# Redesigning a minibinder for a DUF2634 protein, one set of replacements at a time

The target is a DUF2634 domain-containing protein from Levilactobacillus.

Target sequence, which may be one domain of the full protein: MQWISKKPILSDIQPRVDANTYGKDLKVGFDNDTVFENGDLAIVSGAENFLQTVKTHLMVSNLEYDWGLKEYLPTTTDDQEEFDFNCEELANYLVSDPKIGNTINSLTRLSFDGEVYEVELTADGIDGLATIKFHF

Starting binder, a 65-residue minibinder: SKKEKLKIASAYAKENIKLTEKKKGPLSKERIEKVYKMVERYVKKGKSLMITMIKAKRFIEYLAQ

Structure prediction before any mutation:
């Protein structure tokens, strides 16, 4: 099931961070395991690390008492009204996230097939549309 | 217990449907059923009572515009 944002991409958002340094971390594969390249643990940096960070925030509730981003993800594919409701709530809340919200400009599309989420967004220092795929 | 969570969350949803219908007009039987199905799904998936109740209220408001 798919949701597409009706809101235009905002062009006047001031970037908080240059393309620069979204930090470094161990690369996490689609199976949520660390990845090896040439016998060594793979590292992600820059925009790729930021997108991995967004994925991680969508998948994890940080504190028992906190309402995490994952609580806005659609949980079913059998009702378009409920799907659209959850995606619109996620879109509105994502830009308010204390770690990533200042870097994300908009959520443009979300699809979910019952197992795999695909999230399309725009963000500072990333040219065009970025796509994140994940599953729990 | 999941049975108690379902009872409390469904009662909360019923009350919020009544309040919303007072302000915005009647919701269709189909949309009301969607609210209760969402509550049941959240309880079955082990969501907390607080999360279930808040999502139900927001969904009711969304359906009413």
């Amino acid at each position: 099931m798919q949701w597409i944002s009706k809101k235009p991409i905002l062009s006047d958002i001031q970037p908080r961070v240059d393309a620069n340094t979204y930090g470094k971390d161990l690369k996490v594969g689609f199976d949520n395991d660390t990845v090896f390249e040439n016998g060594d643990l793979a590292i992600v940096s820059g925009a790729e690390n930021f997108l991995q960070t967004v994925k991680t925030h969508l998948m994890v509730s940080n504190l028992e008492y906190d309402w995490g981003l994952k609580e806005y993800l659609p949980t079913t594919t059998d009702d378009q009204e409920e799907f659209d409701f959850n995606c619109e709530e996620l879109a509105n809340y994502l830009v308010s996230d204390p770690k990533i919200g200042n870097t994300i400009n908009s959520l443009t599309r979300l699809s979910f097939d019952g197992e795999v989420y695909e999230v399309e967004l725009t963000a500072d220092g990333i040219d065009g549309l970025a796509t994140i795929k994940f599953h729990f | 217990s999941k049975k108690e969570k379902l009872k409390i969350a469904s009662a909360y949803a019923k009350e919020n449907i009544k309040l919303t219908e007072k302000k915005k007009g009647p919701l269709s039987k189909e949309r009301i059923e969607k609210v209760y199905k969402m509550v049941e799904r959240y309880v079955k998936k082990g969501k907390s009572l607080m999360i279930t109740m808040i999502k139900a209220k927001r969904f009711i408001e969304y359906l009413a515009q």

Every structure and outcome below is computed, not measured, so each statement about binding is a prediction.

## Arg31Met and Arg41Lys

Both positions are on the binder's helix 2, and the template (the best design so far) is the starting binder. What happens if Arg31 becomes Met and Arg41 becomes Lys?

Result: Binding is predicted to be far weaker, and the template stays. In it, Arg31 forms a salt bridge with the target's Glu81, while Arg41 packs against Thr76 and pairs with Glu82. With both replacements, the model finds no reliable placement for the binder. Met has no charge to offer Glu81, which may contribute, but the two changes can't be separated.

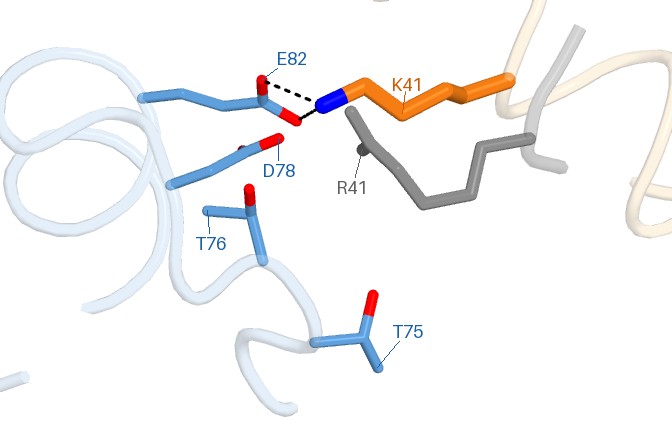
Close-up of Arg41Lys near target residues Thr75, Thr76, Asp78 and Glu82, with the old side chain gray, the new one orange and the target blue. Each close-up shows one of several predicted models, with close polar atoms joined by dashes; the discussion ignores those that don't recur across predictions.

## Lys34Glu and Phe59Ile

Does the interface tolerate a reversed charge at Lys34, on helix 2, together with Ile for Phe59 on helix 3?

Result: This pair is expected to hurt binding badly, so the template is unchanged. Lys34 lies against Asp79 and forms salt bridges with Asp79 and Glu81; Phe59 packs on Glu82 and Phe85. The new design has no dependable modelled pose. Glu34 would put a negative charge near two acidic target residues, a likely source of repulsion, though the loss of Phe59's aromatic ring could matter too.

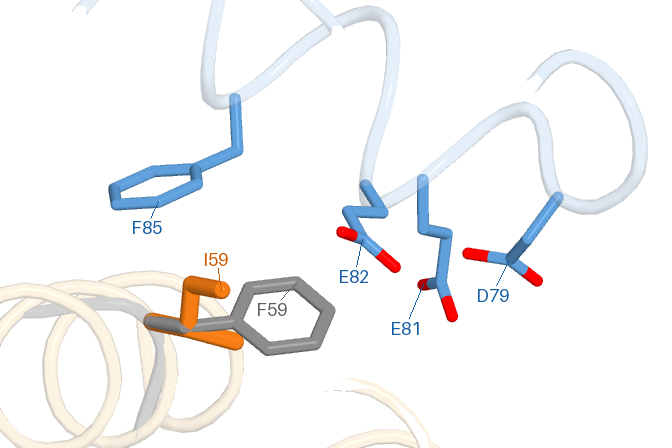
Close-up of Phe59Ile, laid onto the earlier design's pose, near target residues Asp79, Glu81, Glu82 and Phe85.

## Arg31Gln, Tyr42Lys and Tyr62Phe

Can Gln stand in for Arg31 if Tyr42, also on helix 2, becomes Lys and Tyr62, on helix 3, becomes Phe?

Result: Predicted binding is weaker, though the binder keeps its place on the target, and the template stays. Gln31 replaces the salt bridge to Glu81 with a hydrogen bond. Lys42 only grazes Glu71, where Tyr42 had slight contact with Thr75, Glu82 and Asn86. Phe62 still packs on Phe85 and adds Asp84 and Glu88. The uncharged Gln may be a poorer partner for Glu81, but the other changes could share the blame.

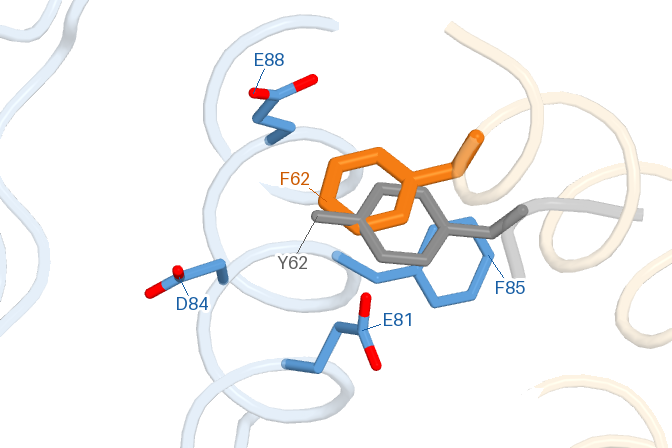
Close-up of Tyr62Phe near target residues Glu81, Asp84, Phe85 and Glu88.

## Glu33Ala and Lys45Glu

Glu33 and Lys45 are both on helix 2, and only Lys45 has a steady target contact. What do Ala33 and Glu45 do?

Result: The pair is predicted to strengthen binding, and this design becomes the template. Lys45's side chain hydrogen-bonds to the backbone of Thr75; Glu45 also hydrogen-bonds to Thr75. Elsewhere, Lys55 and Tyr62 gain packing on Phe85 and Glu88 respectively, while Lys55 loses a hydrogen bond to the backbone of Glu71. Thr75 is uncharged, so a polar side chain of either charge can plausibly suit it. That explains tolerance better than it explains the gain.

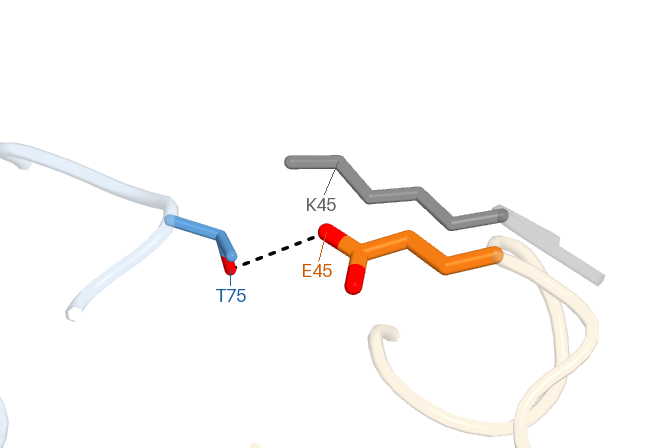
Close-up of Lys45Glu near target residue Thr75.

## Lys37Arg and Arg41Lys

Two replacements on helix 2 keep the positive charge: Arg for Lys37, which has no steady contact in this template, and Lys for Arg41. Is charge enough?

Result: The complex is predicted to be strongly destabilized, and the template stays. Lys41 keeps the salt bridge with Glu82 and even gains hydrogen bonds to Thr75 and the backbone of Thr76, but loses its packing on Thr76. Farther away, Lys47 loses its salt bridge with Glu71, and Ile51 and Ile54 leave Trp67. These mixed contacts don't clearly explain so large a drop.

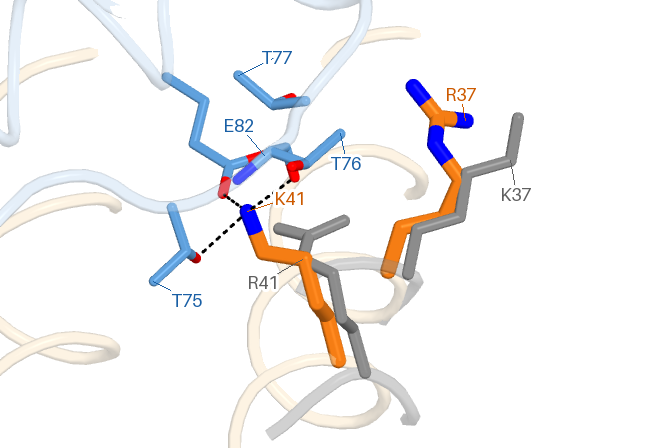
Close-up of Arg41Lys and Lys37Arg near target residues Thr75, Thr76, Thr77 and Glu82.

## Lys34Tyr and Tyr62His

What if Lys34 gives way to an aromatic Tyr while Tyr62 becomes the smaller His?

Result: Much weaker binding is predicted, and the template is kept. Lys34 pairs with Asp79 and Glu81, and Tyr62 packs on Phe85 and Glu88. In the new design, no trustworthy arrangement of the two proteins emerges. Tyr cannot replace Lys34's positive charge beside those acids, a plausible part of the problem, but His62 may contribute as well.

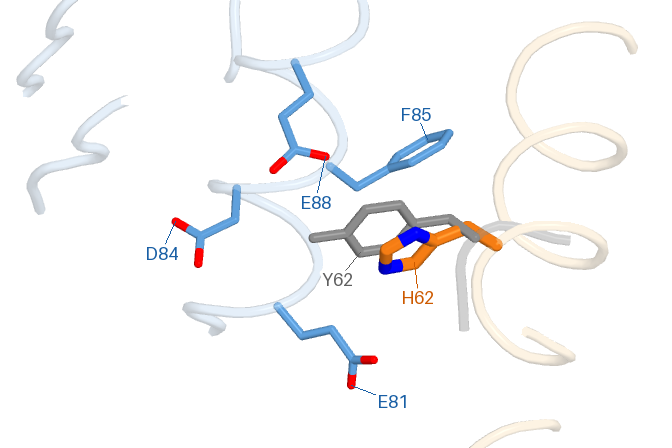
Close-up of Tyr62His near target residues Glu81, Asp84, Phe85 and Glu88.

## Lys44Gln and Lys55Gln

Here two Lys residues lose their charge: Lys44 on helix 2, without a steady contact, and Lys55 on helix 3, at the interface. How does the binder fare with Gln at both?

Result: The change is expected to help, and this design becomes the template. Lys55 packs on Phe85, hydrogen-bonds to Asn86 and pairs with Glu89. Gln55 instead packs on Tyr72 and hydrogen-bonds to Glu89 and Tyr93, so its polar side chain seems well suited to this mixed surface. Met38 also gains Phe85, and Tyr42 gains a hydrogen bond to Asn86. The contacts with Trp67 and the Lys47 salt bridge disappear here too, so losing them need not be harmful.

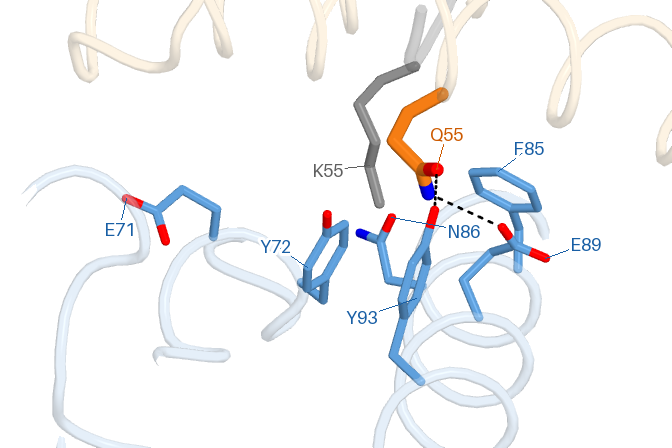
Close-up of Lys55Gln near target residues Glu71, Tyr72, Phe85, Asn86, Glu89 and Tyr93.

## Lys3Arg and Met38Leu

Does it matter whether helix 2 presents Met or Leu at position 38, when Lys3, away from the interface on helix 1, also becomes Arg?

Result: Predicted binding is about the same, and the template stays. Leu38 packs on Glu82 and Phe85 just as Met38 does, and neither Lys3 nor Arg3 has a steady target contact. The two hydrophobic side chains appear interchangeable here.

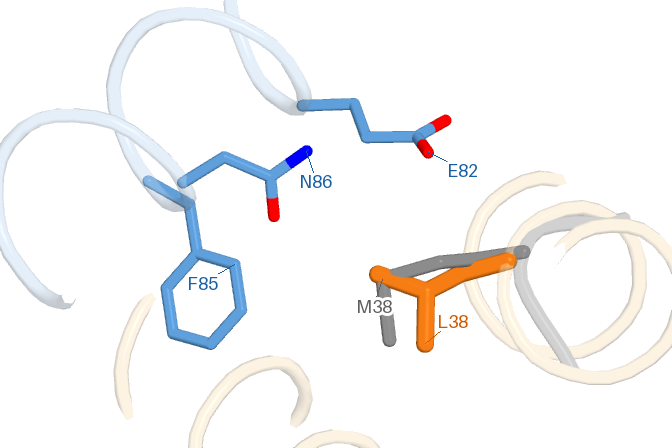
Close-up of Met38Leu near target residues Glu82, Phe85 and Asn86.

## Met38Leu and Ile54Leu

Now Met38Leu comes with Leu for Ile54, a helix 3 residue that only brushes Tyr93. Does this combination behave differently?

Result: Binding is predicted to be far weaker, so the template remains. Leu38 keeps its packing on Glu82 and Phe85, and Leu54 still only brushes Tyr93. Lys47 gains a hydrogen bond to the backbone of Leu73, while Arg41 loses packing on Thr76 and Ile51 loses packing on Asn62. Ile54Leu falls under suspicion, since Met38Leu is neutral in the previous design, but the contacts don't show why it would cost so much.

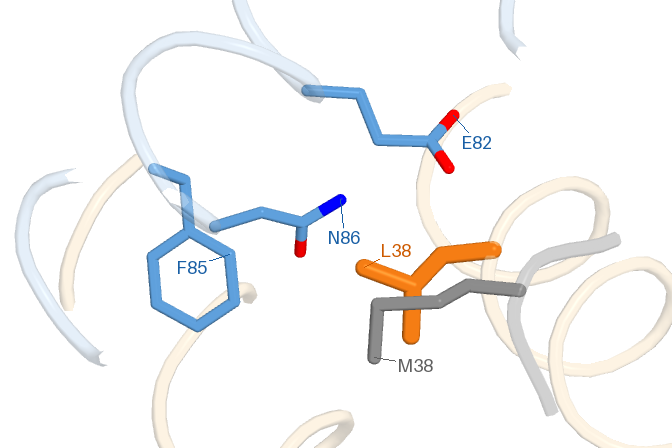
Close-up of Met38Leu near target residues Glu82, Phe85 and Asn86.

## Met38Lys, Gln55Trp and Tyr62Asn

Three contact residues change together: Met38 to Lys on helix 2, and Gln55 to Trp and Tyr62 to Asn on helix 3. Can the interface absorb it?

Result: The trio is predicted to weaken binding severely, and the template stays. Met38 packs on Glu82 and Phe85, Tyr62 packs on Phe85, and Gln55 packs on Tyr72 and hydrogen-bonds to Glu89 and Tyr93. With all three replaced, the model cannot place the binder convincingly. Lys38 and Asn62 probably offer Phe85 less hydrophobic surface, but no single change can be blamed.

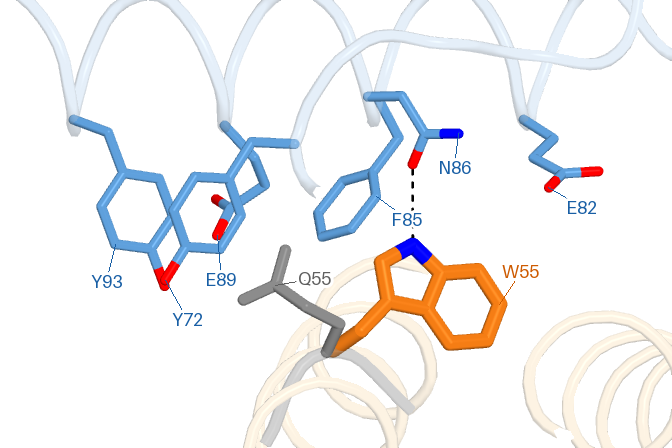
Close-up of Gln55Trp near target residues Tyr72, Glu82, Phe85, Asn86, Glu89 and Tyr93.

## Arg41Tyr and Ile51Lys

What follows if Arg41 loses its charge to Tyr and Ile51, on helix 3, gains one as Lys?

Result: This design is expected to bind far less well, and the template is retained. Tyr41 merely skims Glu71 and Thr75, without the salt bridge to Glu82. Ile51's packing on Asn62, Glu71 and Tyr72 gives way to one hydrogen bond from Lys51 to Asn62. Lys47 gains contact with Tyr72, but Met38, Tyr42 and Glu45 each lose one. The missing charge at position 41 is a likely factor, alongside the lost packing at 51.

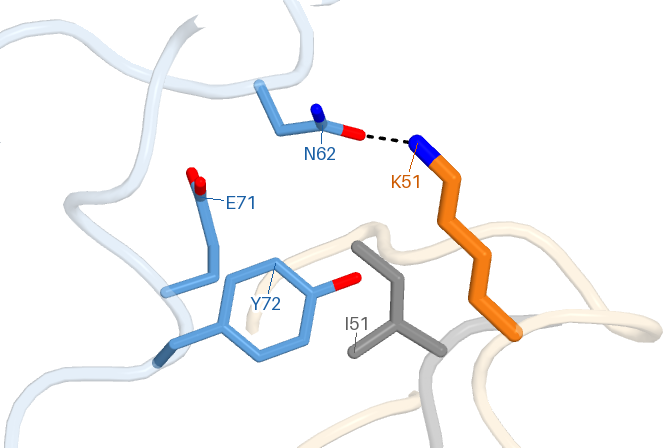
Close-up of Ile51Lys near target residues Asn62, Glu71 and Tyr72.

## Arg31Lys, Lys34Ala and Lys37His

Along helix 2, Arg31 becomes Lys, Lys34 becomes Ala and Lys37 becomes His. How much does this charged face matter?

Result: The complex is predicted to be greatly destabilized, leaving the template in place. There, Arg31 pairs with Glu81, Lys34 with Asp79 and Glu81, and Lys37 with Asp78. The replacements leave no pose that can be relied on. Ala34 cannot form salt bridges, which probably hurts, but the trio hides each member's share.

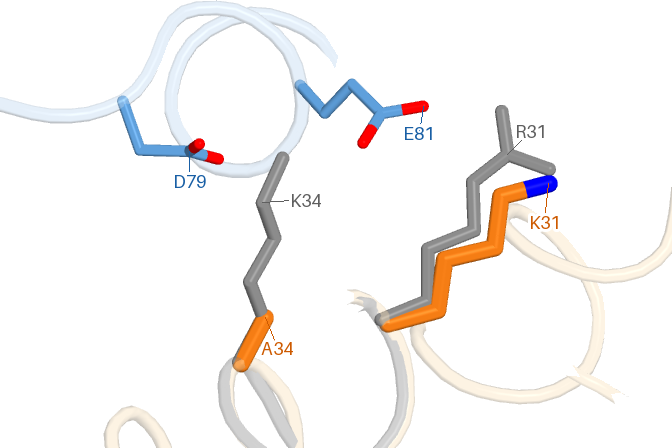
Close-up of Lys34Ala and Arg31Lys, laid onto the earlier design's pose, near target residues Asp79 and Glu81.

## Glu45Asp and Gln55Ile

Can a shorter acid serve at position 45 while Gln55 becomes the hydrophobic Ile?

Result: Predicted binding is much weaker, and the template holds. Asp45 hardly reaches Thr75, which Glu45 both packs against and hydrogen-bonds. Ile55 packs on Tyr72 and Phe85 but gives up the hydrogen bonds to Glu89 and Tyr93, which its side chain cannot make. Ile51 and Arg58 also lose packing, on Asn62 and Glu89. Either replacement could be responsible.

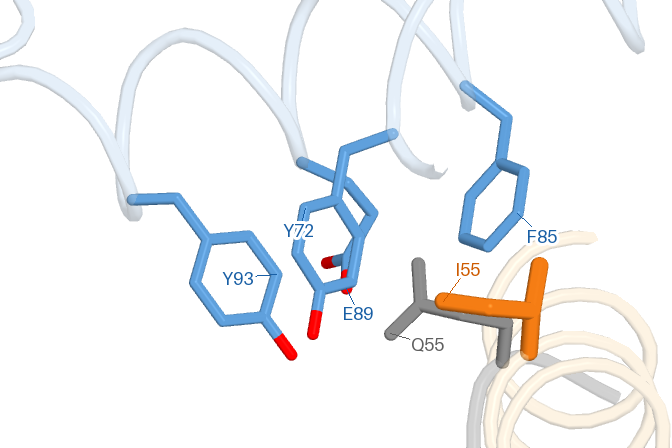
Close-up of Gln55Ile near target residues Tyr72, Phe85, Glu89 and Tyr93.

## Lys47Asn and Tyr62Arg

Lys47 sits in the loop before helix 3. What happens when it becomes Asn and Tyr62 becomes Arg, a possible partner for nearby acids?

Result: The pair is predicted to weaken binding greatly, and the template stays. Arg62 keeps packing on Phe85 and gains a salt bridge with Glu88. Asn47 still packs on Glu71 but loses the hydrogen bond to its backbone, perhaps because Asn is shorter. Gln55 loses its hydrogen bond to Glu89, and Arg58 its packing there. The added salt bridge evidently doesn't compensate in the prediction.

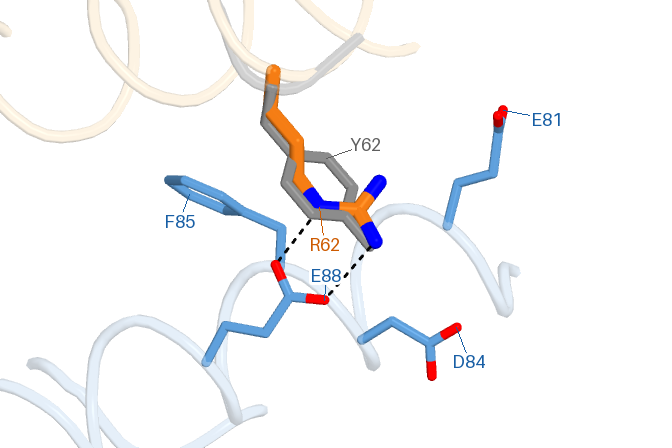
Close-up of Tyr62Arg near target residues Glu81, Asp84, Phe85 and Glu88.

## Met50Thr, Met53Ile and Gln55Ile

Gln55Ile returns with two other helix 3 replacements, Met50Thr and Met53Ile, at positions without steady target contacts. Does the new company change the picture?

Result: Binding is again predicted to be far weaker, and the template stays. Ile55 packs on Tyr72 and Phe85 without the hydrogen bonds to Glu89 and Tyr93. The whole binder shifts, and contacts made by Met38, Lys47 and Arg58 are lost. Losing Gln55's polar group is a reasonable suspect in both designs that carry Ile55, though neither tests it alone.

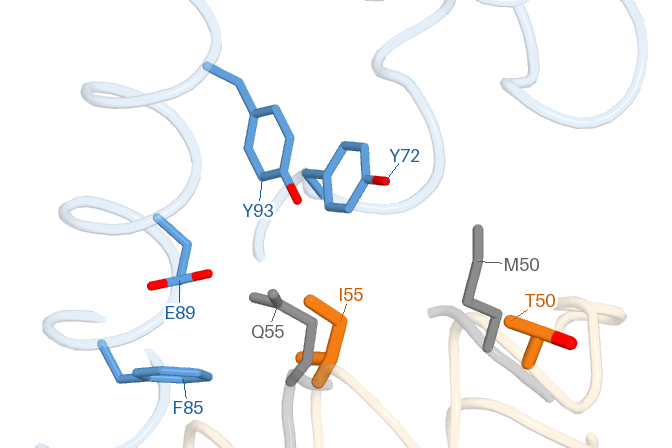
Close-up of Gln55Ile and Met50Thr near target residues Tyr72, Phe85, Glu89 and Tyr93.

## Lys37Arg, Met38Leu and Lys57Leu

Two earlier replacements, Lys37Arg and Met38Leu, meet a new one, Lys57Leu, on helix 3 and without a steady target contact. What does the combination do?

Result: Predicted binding is stronger, and this design becomes the template. Leu38 keeps Met38's packing on Glu82 and Phe85. Arg37 just touches Asp79, whereas Lys37 forms a salt bridge with Asp78. With one contact unchanged, one reduced and one absent throughout, the interface doesn't explain the gain.

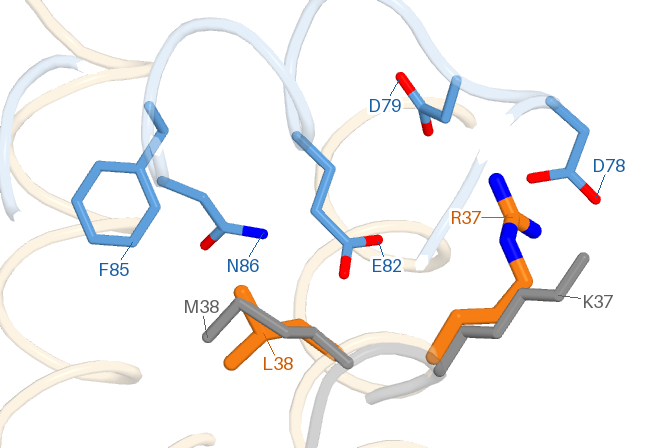
Close-up of Met38Leu and Lys37Arg near target residues Asp78, Asp79, Glu82, Phe85 and Asn86.

## The final design

The last template is the best design overall, and its binding is predicted to be far stronger than the starting binder's. It carries Glu33Ala, Lys37Arg, Met38Leu, Lys44Gln, Lys45Glu, Lys55Gln and Lys57Leu.

Final binder sequence: SKKEKLKIASAYAKENIKLTEKKKGPLSKERIAKVYRLVERYVQEGKSLMITMIQALRFIEYLAQ

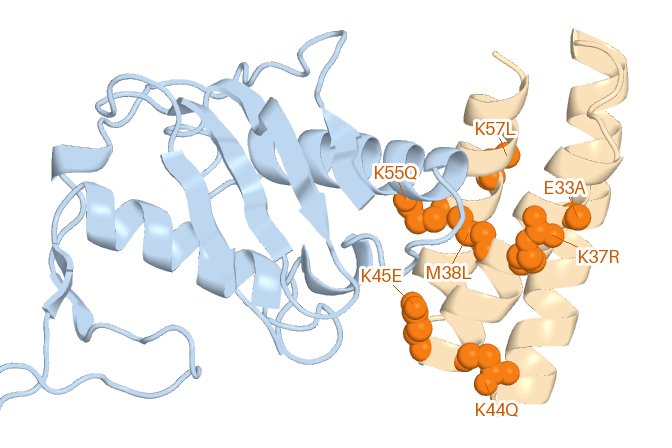
The whole final complex, with the target pale blue, the binder pale orange and the side chains that differ from the start shown as orange spheres.

## What this target wants from a binder

The predictions favor positive charge on helix 2 facing the target's acids: Arg31 toward Glu81, Lys34 toward Asp79 and Glu81, and Arg41 toward Glu82. Every design that changes one of these is predicted to be worse, always alongside other replacements. Charge alone may not suffice at 41, where Lys fares badly in two different pairings.

Around Phe85, they favor hydrophobic and aromatic side chains: Leu or Met at 38, Phe at 59 and Tyr at 62. Phe, His, Asn and Arg at 62 all appear in weaker designs, though never alone. Ile51 is best left to pack on Asn62, Glu71 and Tyr72.

Polar side chains suit the edges. Gln55 can reach Glu89 and Tyr93, while Trp and Ile there appear only in much weaker designs. Glu45 suits Thr75, and Lys47 holds on to Glu71.

What to avoid, on these predictions, is acidic or uncharged side chains at 34, loss of charge at 31 or 41, and a purely hydrophobic residue at 55. Positions away from the interface, such as 33, 44 and 57, leave more freedom, and their replacements may even have contributed to the predicted gains.